# Substitutions in a nanobody against a peptidase M15C domain-containing protein

The target is a peptidase M15C domain-containing protein.

Target sequence, possibly a single domain: MKLSEKRALFTQLLAQLILWAGTQDRVSVALDQVKRTQAEADANAKSGAGIRNSLHLLGLAGDLILYKDGKYMDKSEDYKFLGDYWKSLHPLCRWGGDFKSRPDGNHFSLEHEGVQ

Starting nanobody, numbered sequentially along the chain: QVQLVESGGGLVQAGGSLRLSCAASGRTDGTYAMGWFRQAPGKEREFVAVVIVIGDATDYAHSVKGRFTISRDNAKNTVYLQMNSLKPEDTAVYYCAVALLLRGGLVRVYWGQGTQVTVSS

Folding the sequences together gives this model.
Amino acid sequence: MKLSEKRALFTQLLAQLILWAGTQDRVSVALDQVKRTQAEADANAKSGAGIRNSLHLLGLAGDLILYKDGKYMDKSEDYKFLGDYWKSLHPLCRWGGDFKSRPDGNHFSLEHEGVQ
Amino acid sequence: QVQLVESGGGLVQAGGSLRLSCAASGRTDGTYAMGWFRQAPGKEREFVAVVIVIGDATDYAHSVKGRFTISRDNAKNTVYLQMNSLKPEDTAVYYCAVALLLRGGLVRVYWGQGTQVTVSS
Repeated sequence: MKLSEKRALFTQLLAQLILWAGTQDRVSVALDQVKRTQAEADANAKSGAGIRNSLHLLGLAGDLILYKDGKYMDKSEDYKFLGDYWKSLHPLCRWGGDFKSRPDGNHFSLEHEGVQ
Repeated sequence: QVQLVESGGGLVQAGGSLRLSCAASGRTDGTYAMGWFRQAPGKEREFVAVVIVIGDATDYAHSVKGRFTISRDNAKNTVYLQMNSLKPEDTAVYYCAVALLLRGGLVRVYWGQGTQVTVSS
């Protein structure tokens, strides 16, 4: 699958996730970052966040911010219901809450060339 | 506020067709995606189809792919669902949904009241 096709697919699947989240009682979401600039990627690399950010540069990853009853949810486990739905949409879908060394529950991506 | 009005539901024999429409009105600036969900009695609301406003890219639930087509009118902020080769299993209340990007990156999802589709054998 070409990168351009993966970017289109990612966008379609992200829309499905967002709409599905709207079926969940007292839940709202916000888009944080979908495609990241090189300057943002460089800053994140210095902080130790950079490896996952390569998919953001390609437009194959996005971060959601979850609110329940207006309260910001900050634990990876709070995002599990979104992560499970995301993974059900396509074999290439990856949820950051499954990452072993640095779980990142707000991260949703398509795997590309072995990167999650 | 966004108001969504669905139309086009009804009773149809298996193998038949229906076209659903959903008109979005009100503060529709920032509409990101439009879609259809359905809910059969005793089941959870399930995804049917989505279209991304920029580029008109579409996707479908596996159970309807090849039979249903989502489209929209760029000028009218209206989304359509053409449903062909209908089966009794397609019987449900069909809901239109739109996702808007608001200030601060917040996404708000709006729903219509639903339209009944009944497919008789």

All structures here are modeled, and every statement about binding is a prediction drawn from those models rather than a measurement.

## The helical face and the neighboring strand

The first variant, A99→W, ranks lower than its parent, the starting nanobody. In the binder's CDR3, A99 only grazes target helix residues I18 and L19. With tryptophan there, no reliable complex emerges, perhaps because the indole ring needs more room than the site offers. Alanine stays.

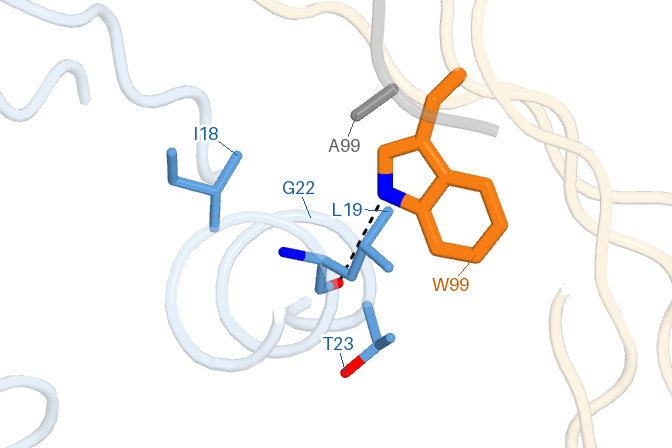
Binder substitution A99→W beside target I18, L19, G22 and T23, with the old side chain in gray, the new one in orange and target residues in blue. In every panel, a dashed line is a polar contact in that particular model; the text goes by what most predictions agree on, which may be fewer bonds.

Y32→L/G35→A/A57→L/V107→I is predicted to bind more tightly and becomes the parent. In CDR1, A35 packs against target L19, which glycine hardly reaches, while L32 gives up the tyrosine's contact with target A15. In CDR2, L57 keeps target Q12 and extends to A8. In CDR3, I107, like valine, packs against target I18 and L31 and forms a backbone hydrogen bond with target V29.

Elsewhere, binder A99 gains target L19, binder L106 gains target Y67, and binder V50 loses target Q16. Fuller nonpolar packing may explain the gain, but no single substitution can be credited.

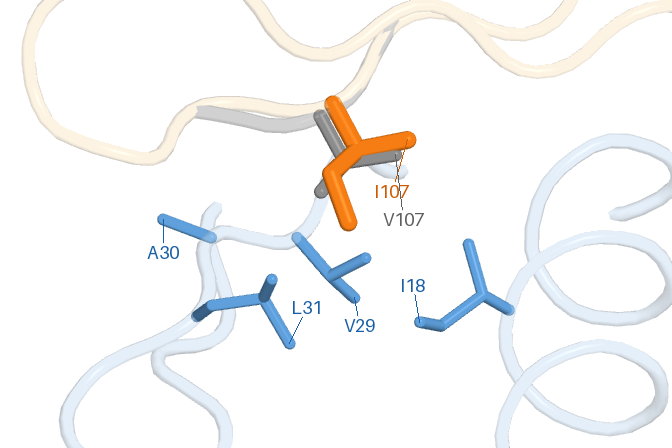
Binder substitution V107→I with target I18, V29, A30 and L31.

The predicted effect of A33→I/I107→T is strongly negative, and the parent is retained. The variant has no dependable binding pose. Threonine would bring a hydroxyl group up to the nonpolar target residues I18 and L31, while isoleucine adds bulk in CDR1, where A33 just brushes target A15 and L19. Either could be responsible.

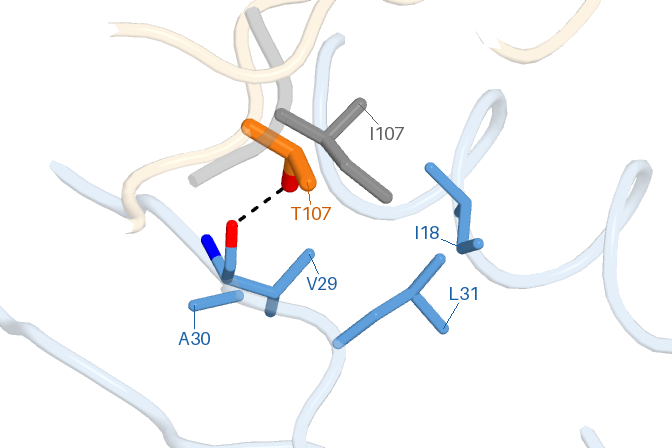
Binder substitution I107→T with target I18, V29, A30 and L31.

A33→L/D59→N is computed to be unfavorable and is dropped. Binder L33 now packs against target A15 and L19, but N59 in CDR2, though still against target Q12, lacks the aspartate's hydrogen bond to target Q16. Binder F37 also loses target W20, and binder A99 and V109 lose target L19. A variant can gain packing at one position while giving it up at others.

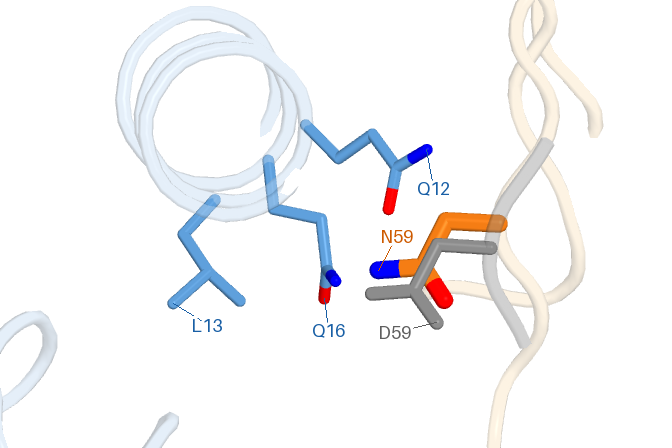
Binder substitution D59→N near target Q12, L13 and Q16.

L106→P ranks far lower than the parent. Binder L106 rests against target A30 and Y67, and its CDR3 neighbors G105 and I107 form backbone hydrogen bonds with the target strand at L31 and V29. The variant cannot be placed with confidence. Proline restricts backbone geometry, so it may distort this pairing as well as remove the leucine's packing.

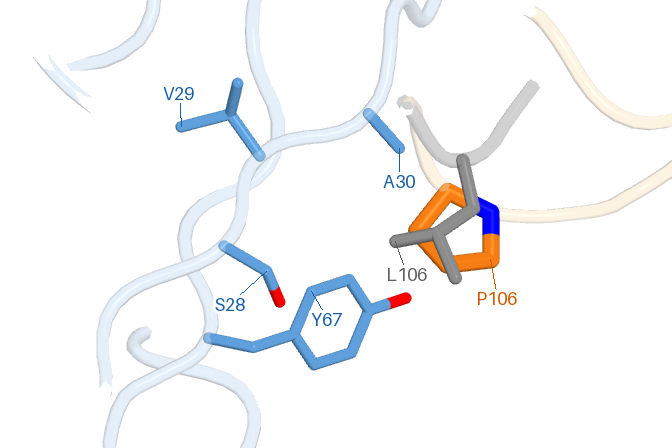
Binder substitution L106→P alongside target S28, V29, A30 and Y67.

D59→Q/A99→S/G105→M/I107→V is predicted to be very harmful, so the parent stands. Each position has a role in the parent: binder D59 hydrogen-bonds to target Q16, binder A99 packs against target L19, and binder G105 and I107 pair with the target strand. With all of them changed and no trustworthy model of the complex, the cause cannot be assigned.

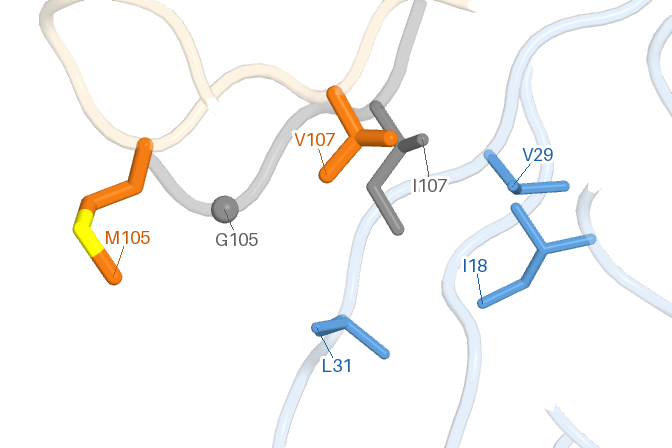
Binder substitutions G105→M/I107→V, laid onto the parent's pose, with target I18, V29 and L31.

## CDR1 and CDR2 against the helix

I52→R is predicted to bind much more weakly. In the parent, this CDR2 isoleucine lies against target T11 and Q12, whereas the variant finds no convincing placement. A long, charged side chain probably fits poorly where a compact nonpolar one meets the helix.

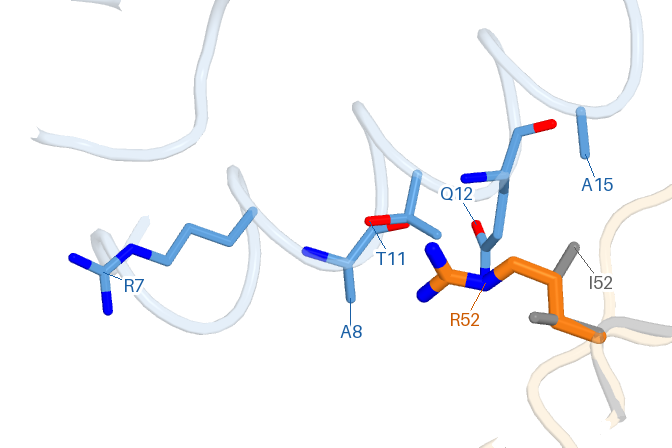
Binder substitution I52→R, superimposed on the parent's pose, with target R7, A8, T11, Q12 and A15.

For A33→R, the predicted effect is large and negative. Binder A33 makes only glancing contact with target A15 and L19, and the arginine variant yields no reliable pose. Those nonpolar neighbors offer nothing to balance a charge. Together with the isoleucine and leucine variants, this suggests that position 33 is best kept small.

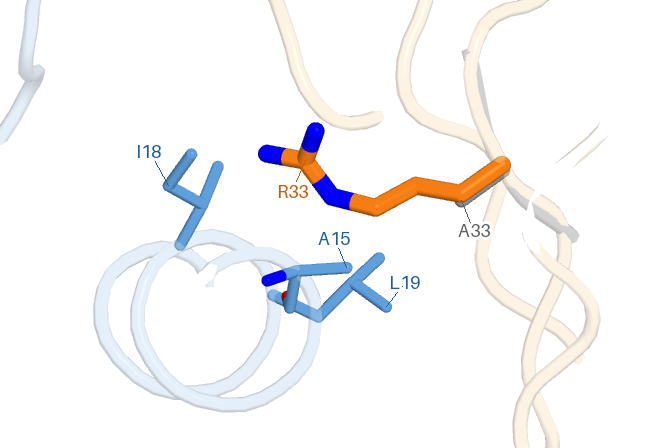
Binder substitution A33→R, superimposed on the parent's pose, with target A15, I18 and L19.

## The CDR3 strand and the CDR2 patch

L57→I/D59→N/I107→V/V109→L ranks far lower, leaving the parent in place. The substitutions affect both the CDR2 patch on target A8, Q12 and Q16 and the CDR3 patch on target I18, L19, G22 and L31. Each is chemically conservative, yet together they leave the binding mode unresolved, and the contacts do not reveal why.

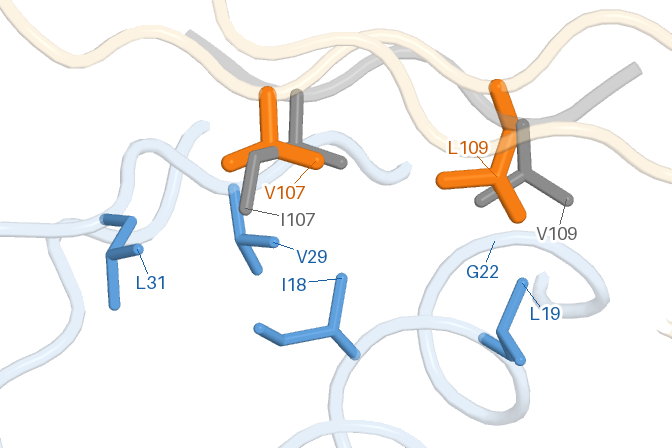
Binder substitutions I107→V/V109→L with target I18, L19, G22, V29 and L31.

D59→T/L106→F is predicted to bind more weakly and is set aside. Binder F106 keeps the leucine's contacts with target A30 and Y67. Binder T59, however, only skims target Q12 and Q16, and the hydrogen bond to Q16 is gone. That loss, also seen with N59, is the likelier cause: a carboxylate is a good acceptor for a glutamine amide.

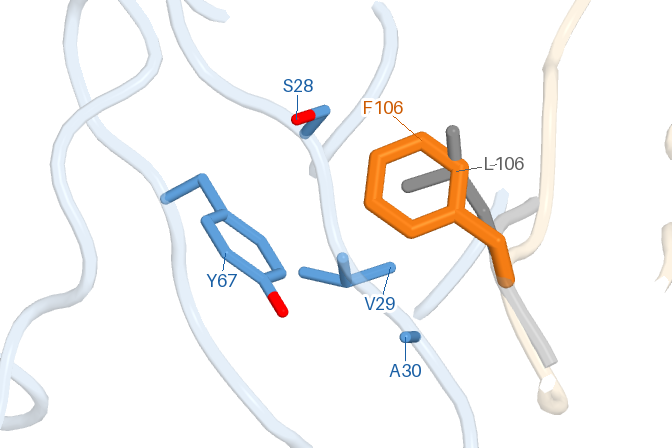
Binder substitution L106→F alongside target S28, V29, A30 and Y67.

I107→F is computed to be highly unfavorable. Binder I107 packs against target I18 and L31 while its backbone bonds to target V29, and with phenylalanine no credible complex forms in the model. A rigid aromatic ring may be too large to occupy this spot while the backbones stay paired.

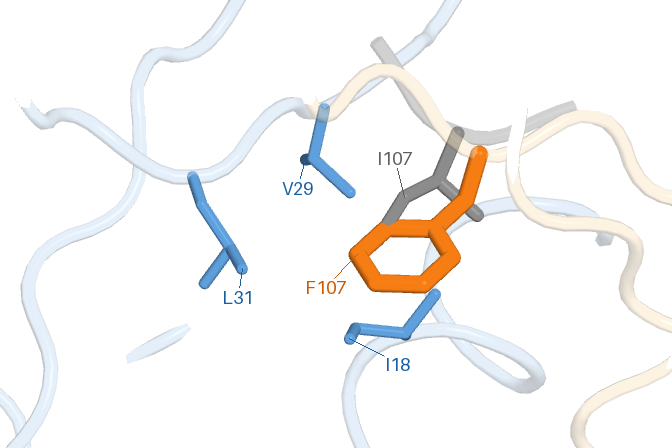
Binder substitution I107→F with target I18, V29 and L31.

G105→P/L106→Y is predicted to be severely harmful. In the parent, binder G105 makes a backbone hydrogen bond with target L31, and binder L106 lies against target A30 and Y67. The variant's pose is uncertain. Proline lacks both glycine's amide hydrogen and its flexibility, which could disrupt the pairing, although the tyrosine may also contribute.

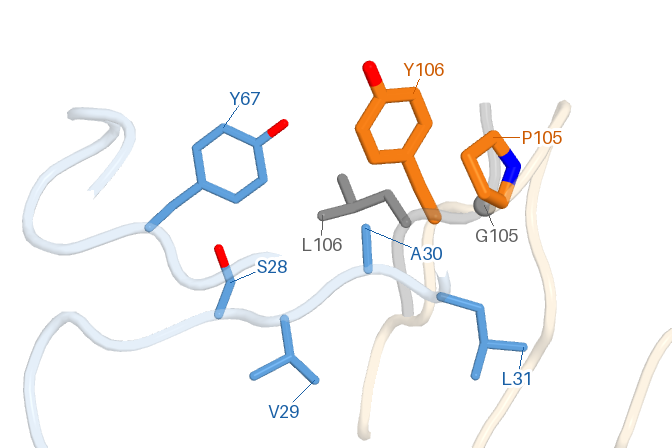
Binder substitutions G105→P/L106→Y with target S28, V29, A30, L31 and Y67.

I52→L/G104→S/L106→S/R108→E ranks far below the parent and is discarded. It has no well-defined pose. Binder G104 and R108 in CDR3 make no persistent target contact in the parent, so suspicion falls first on binder I52, against target T11 and Q12, and on the loss of the nonpolar L106. An indirect effect on loop shape is also possible.

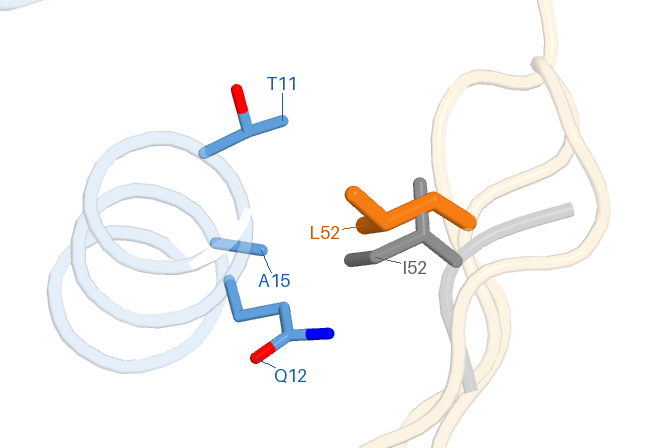
Binder substitution I52→L near target T11, Q12 and A15.

The predicted effect of I52→P/V98→Q/L106→F/I107→V is negative, and the parent is kept. In CDR3, F106 and V107 preserve their predecessors' contacts, and Q98, like valine, scarcely reaches target L19. The differences cluster in CDR2: P52 keeps target Q12 but loses T11, and binder T58 loses a backbone hydrogen bond to target Q12. New packing of binder V50 on target Q12 and Q16, and of binder L57 on target L9, apparently does not compensate.

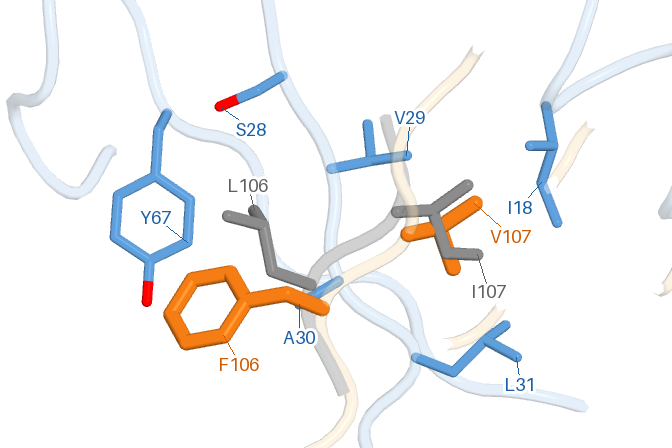
Binder substitutions L106→F/I107→V with target I18, S28, V29, A30, L31 and Y67.

L57→M/I107→L is predicted to bind far more weakly and is not kept. No reliable placement is found. Leucine has the same volume as isoleucine but branches farther from the backbone, so shape may matter against target I18 and L31. The flexible methionine, replacing a leucine that lies on target A8 and Q12, could also be responsible.

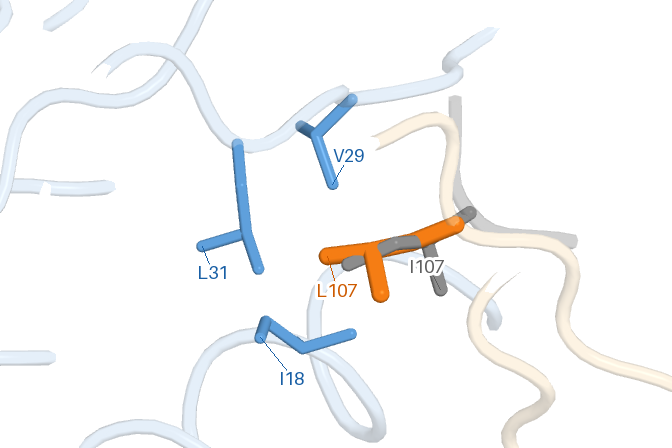
Binder substitution I107→L with target I18, V29 and L31.

## The loops around target A15 and I18

L32→Y/L101→E ranks higher and becomes the parent. Binder L32 has no lasting target contact, whereas the restored CDR1 tyrosine packs against target A15 and I18 and hydrogen-bonds to the A15 backbone. In CDR3, E101 only brushes target L31, as leucine does. The contacts point to the tyrosine as the source of the gain, though the substitutions are not tested separately.

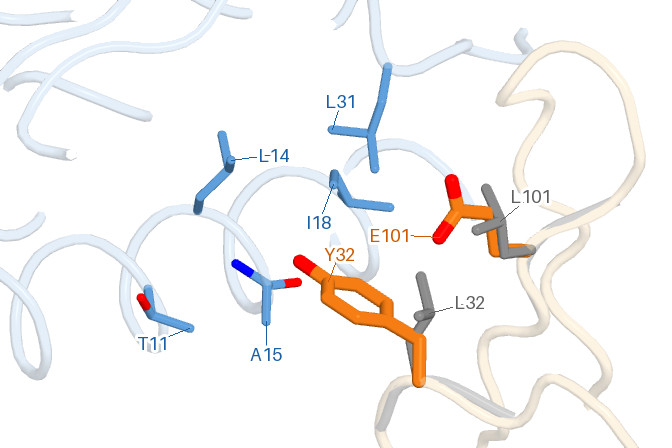
Binder substitutions L32→Y/L101→E with target T11, L14, A15, I18 and L31.

I52→V is predicted to be helpful and is carried forward. In the parent's model, binder I52 now packs against target A15, while valine packs against target Q12 instead. Valine keeps the β-branched, nonpolar character with one carbon fewer, which may let CDR2 settle more comfortably against the helix.

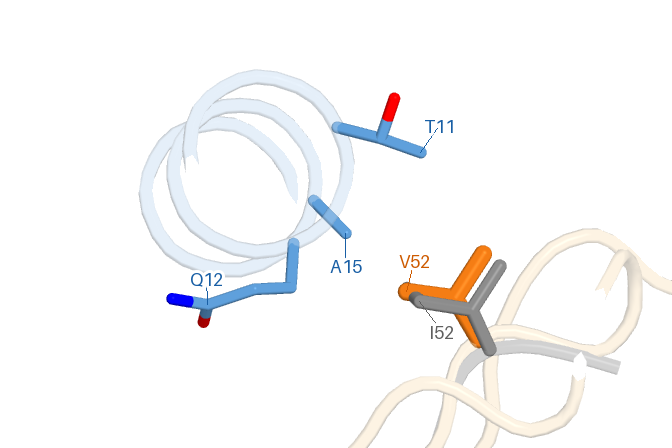
Binder substitution I52→V near target T11, Q12 and A15.

L57→T/A99→I/I107→Y/V109→N is computed to be strongly unfavorable against this new parent. Binder Y107 still packs against target I18 and L31 but loses the backbone bond to target V29. Binder N109 trades packing on target G22 for a hydrogen bond to the target I18 backbone, binder I99 spreads across target A15, I18 and L19, and binder T57 exchanges target T11 for Q12.

Binder Y32 and V52 gain contacts with target T11, but Y32 loses target I18, binder A35 loses target L19, and framework W111 loses its hydrogen bond to target G22. The larger residues at 99 and 107 may push the interface out of position.

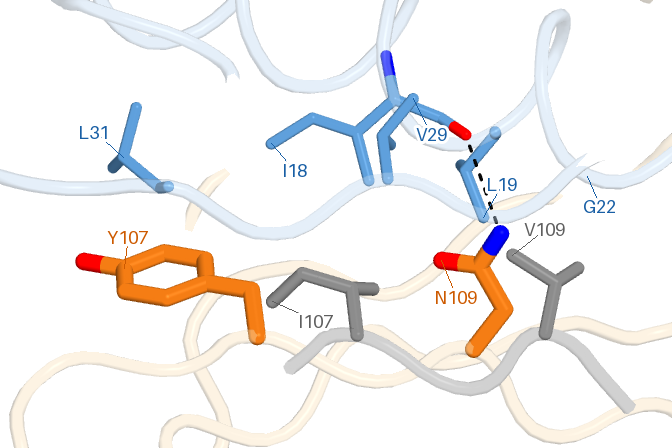
Binder substitutions I107→Y/V109→N with target I18, L19, G22, V29 and L31.

Y32→F/V52→I/L57→A/L106→V ranks far lower, and the parent stays. Binder F32 retains target A15 and I18, binder I52 retains target Q12, and position 106 has only marginal contact before and after. Binder A57 meets target Q12 in place of A8 and T11, binder D59 stops packing against target Q12, and binder I107 gains target A30. Shortening L57 and reversing I52→V are plausible costs, but the contacts do not fully explain so large a drop.

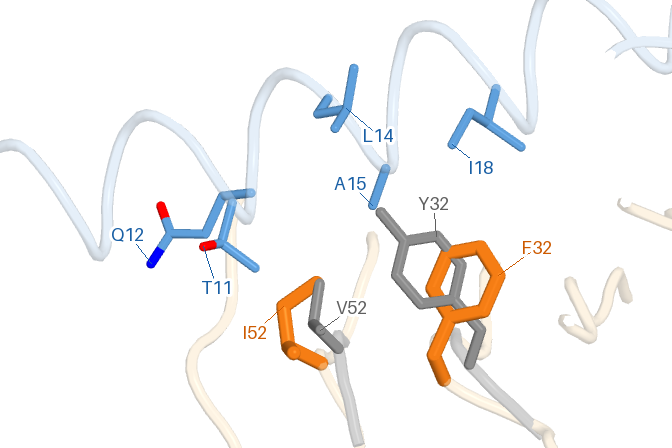
Binder substitutions Y32→F/V52→I with target T11, Q12, L14, A15 and I18.

## The whole interface

The best design carries G35→A/I52→V/A57→L/L101→E/V107→I relative to the start, with Y32 restored. It ranks far higher than the starting nanobody, and its interface is predicted with confidence.

Final sequence: QVQLVESGGGLVQAGGSLRLSCAASGRTDGTYAMAWFRQAPGKEREFVAVVVVIGDLTDYAHSVKGRFTISRDNAKNTVYLQMNSLKPEDTAVYYCAVALELRGGLIRVYWGQGTQVTVSS

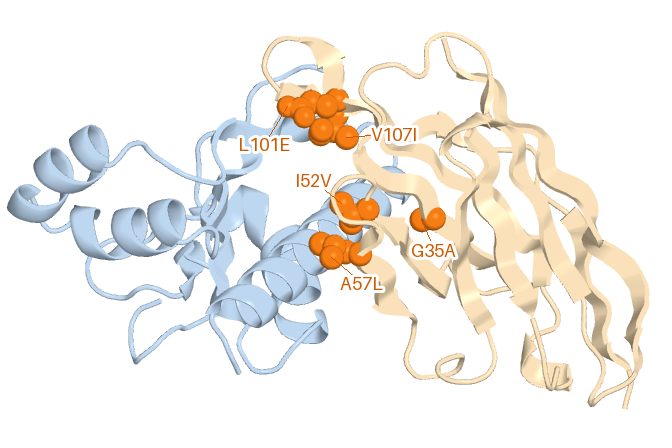
The final complex, with the target in pale blue, the binder in pale orange and side chains that differ from the start as orange spheres.

The predictions favor a binder that covers the target helix with closely fitting nonpolar side chains and pairs its CDR3 backbone with the adjacent strand. Target L19 is central, surrounded by binder A35, F37, V50, A99 and V109. The aromatic ring of binder Y32 covers target A15 and I18. The framework contributes too, with F47 on target Q16, F37 on target W20 and T23, R45 on target T23, and W111 on target G22 and T23.

At the strand, the models favor glycine at binder 105, leucine at 106 and a β-branched, nonpolar residue at 107, where the best design has isoleucine. This arrangement keeps the backbone hydrogen bonds to target V29 and L31. In CDR2, they favor a compact valine at 52, a leucine at 57 that reaches target A8 and T11, and an aspartate at 59 that hydrogen-bonds to target Q12 and Q16.

Single substitutions in the binder argue against arginine at 33 or 52, tryptophan at 99, proline at 106 and phenylalanine at 107. With less certainty, the combined variants argue against replacing D59, G105 or V109, or enlarging A33. On this surface, the predictions favor modest adjustments of fit that leave the strand pairing and the bond to target Q16 intact.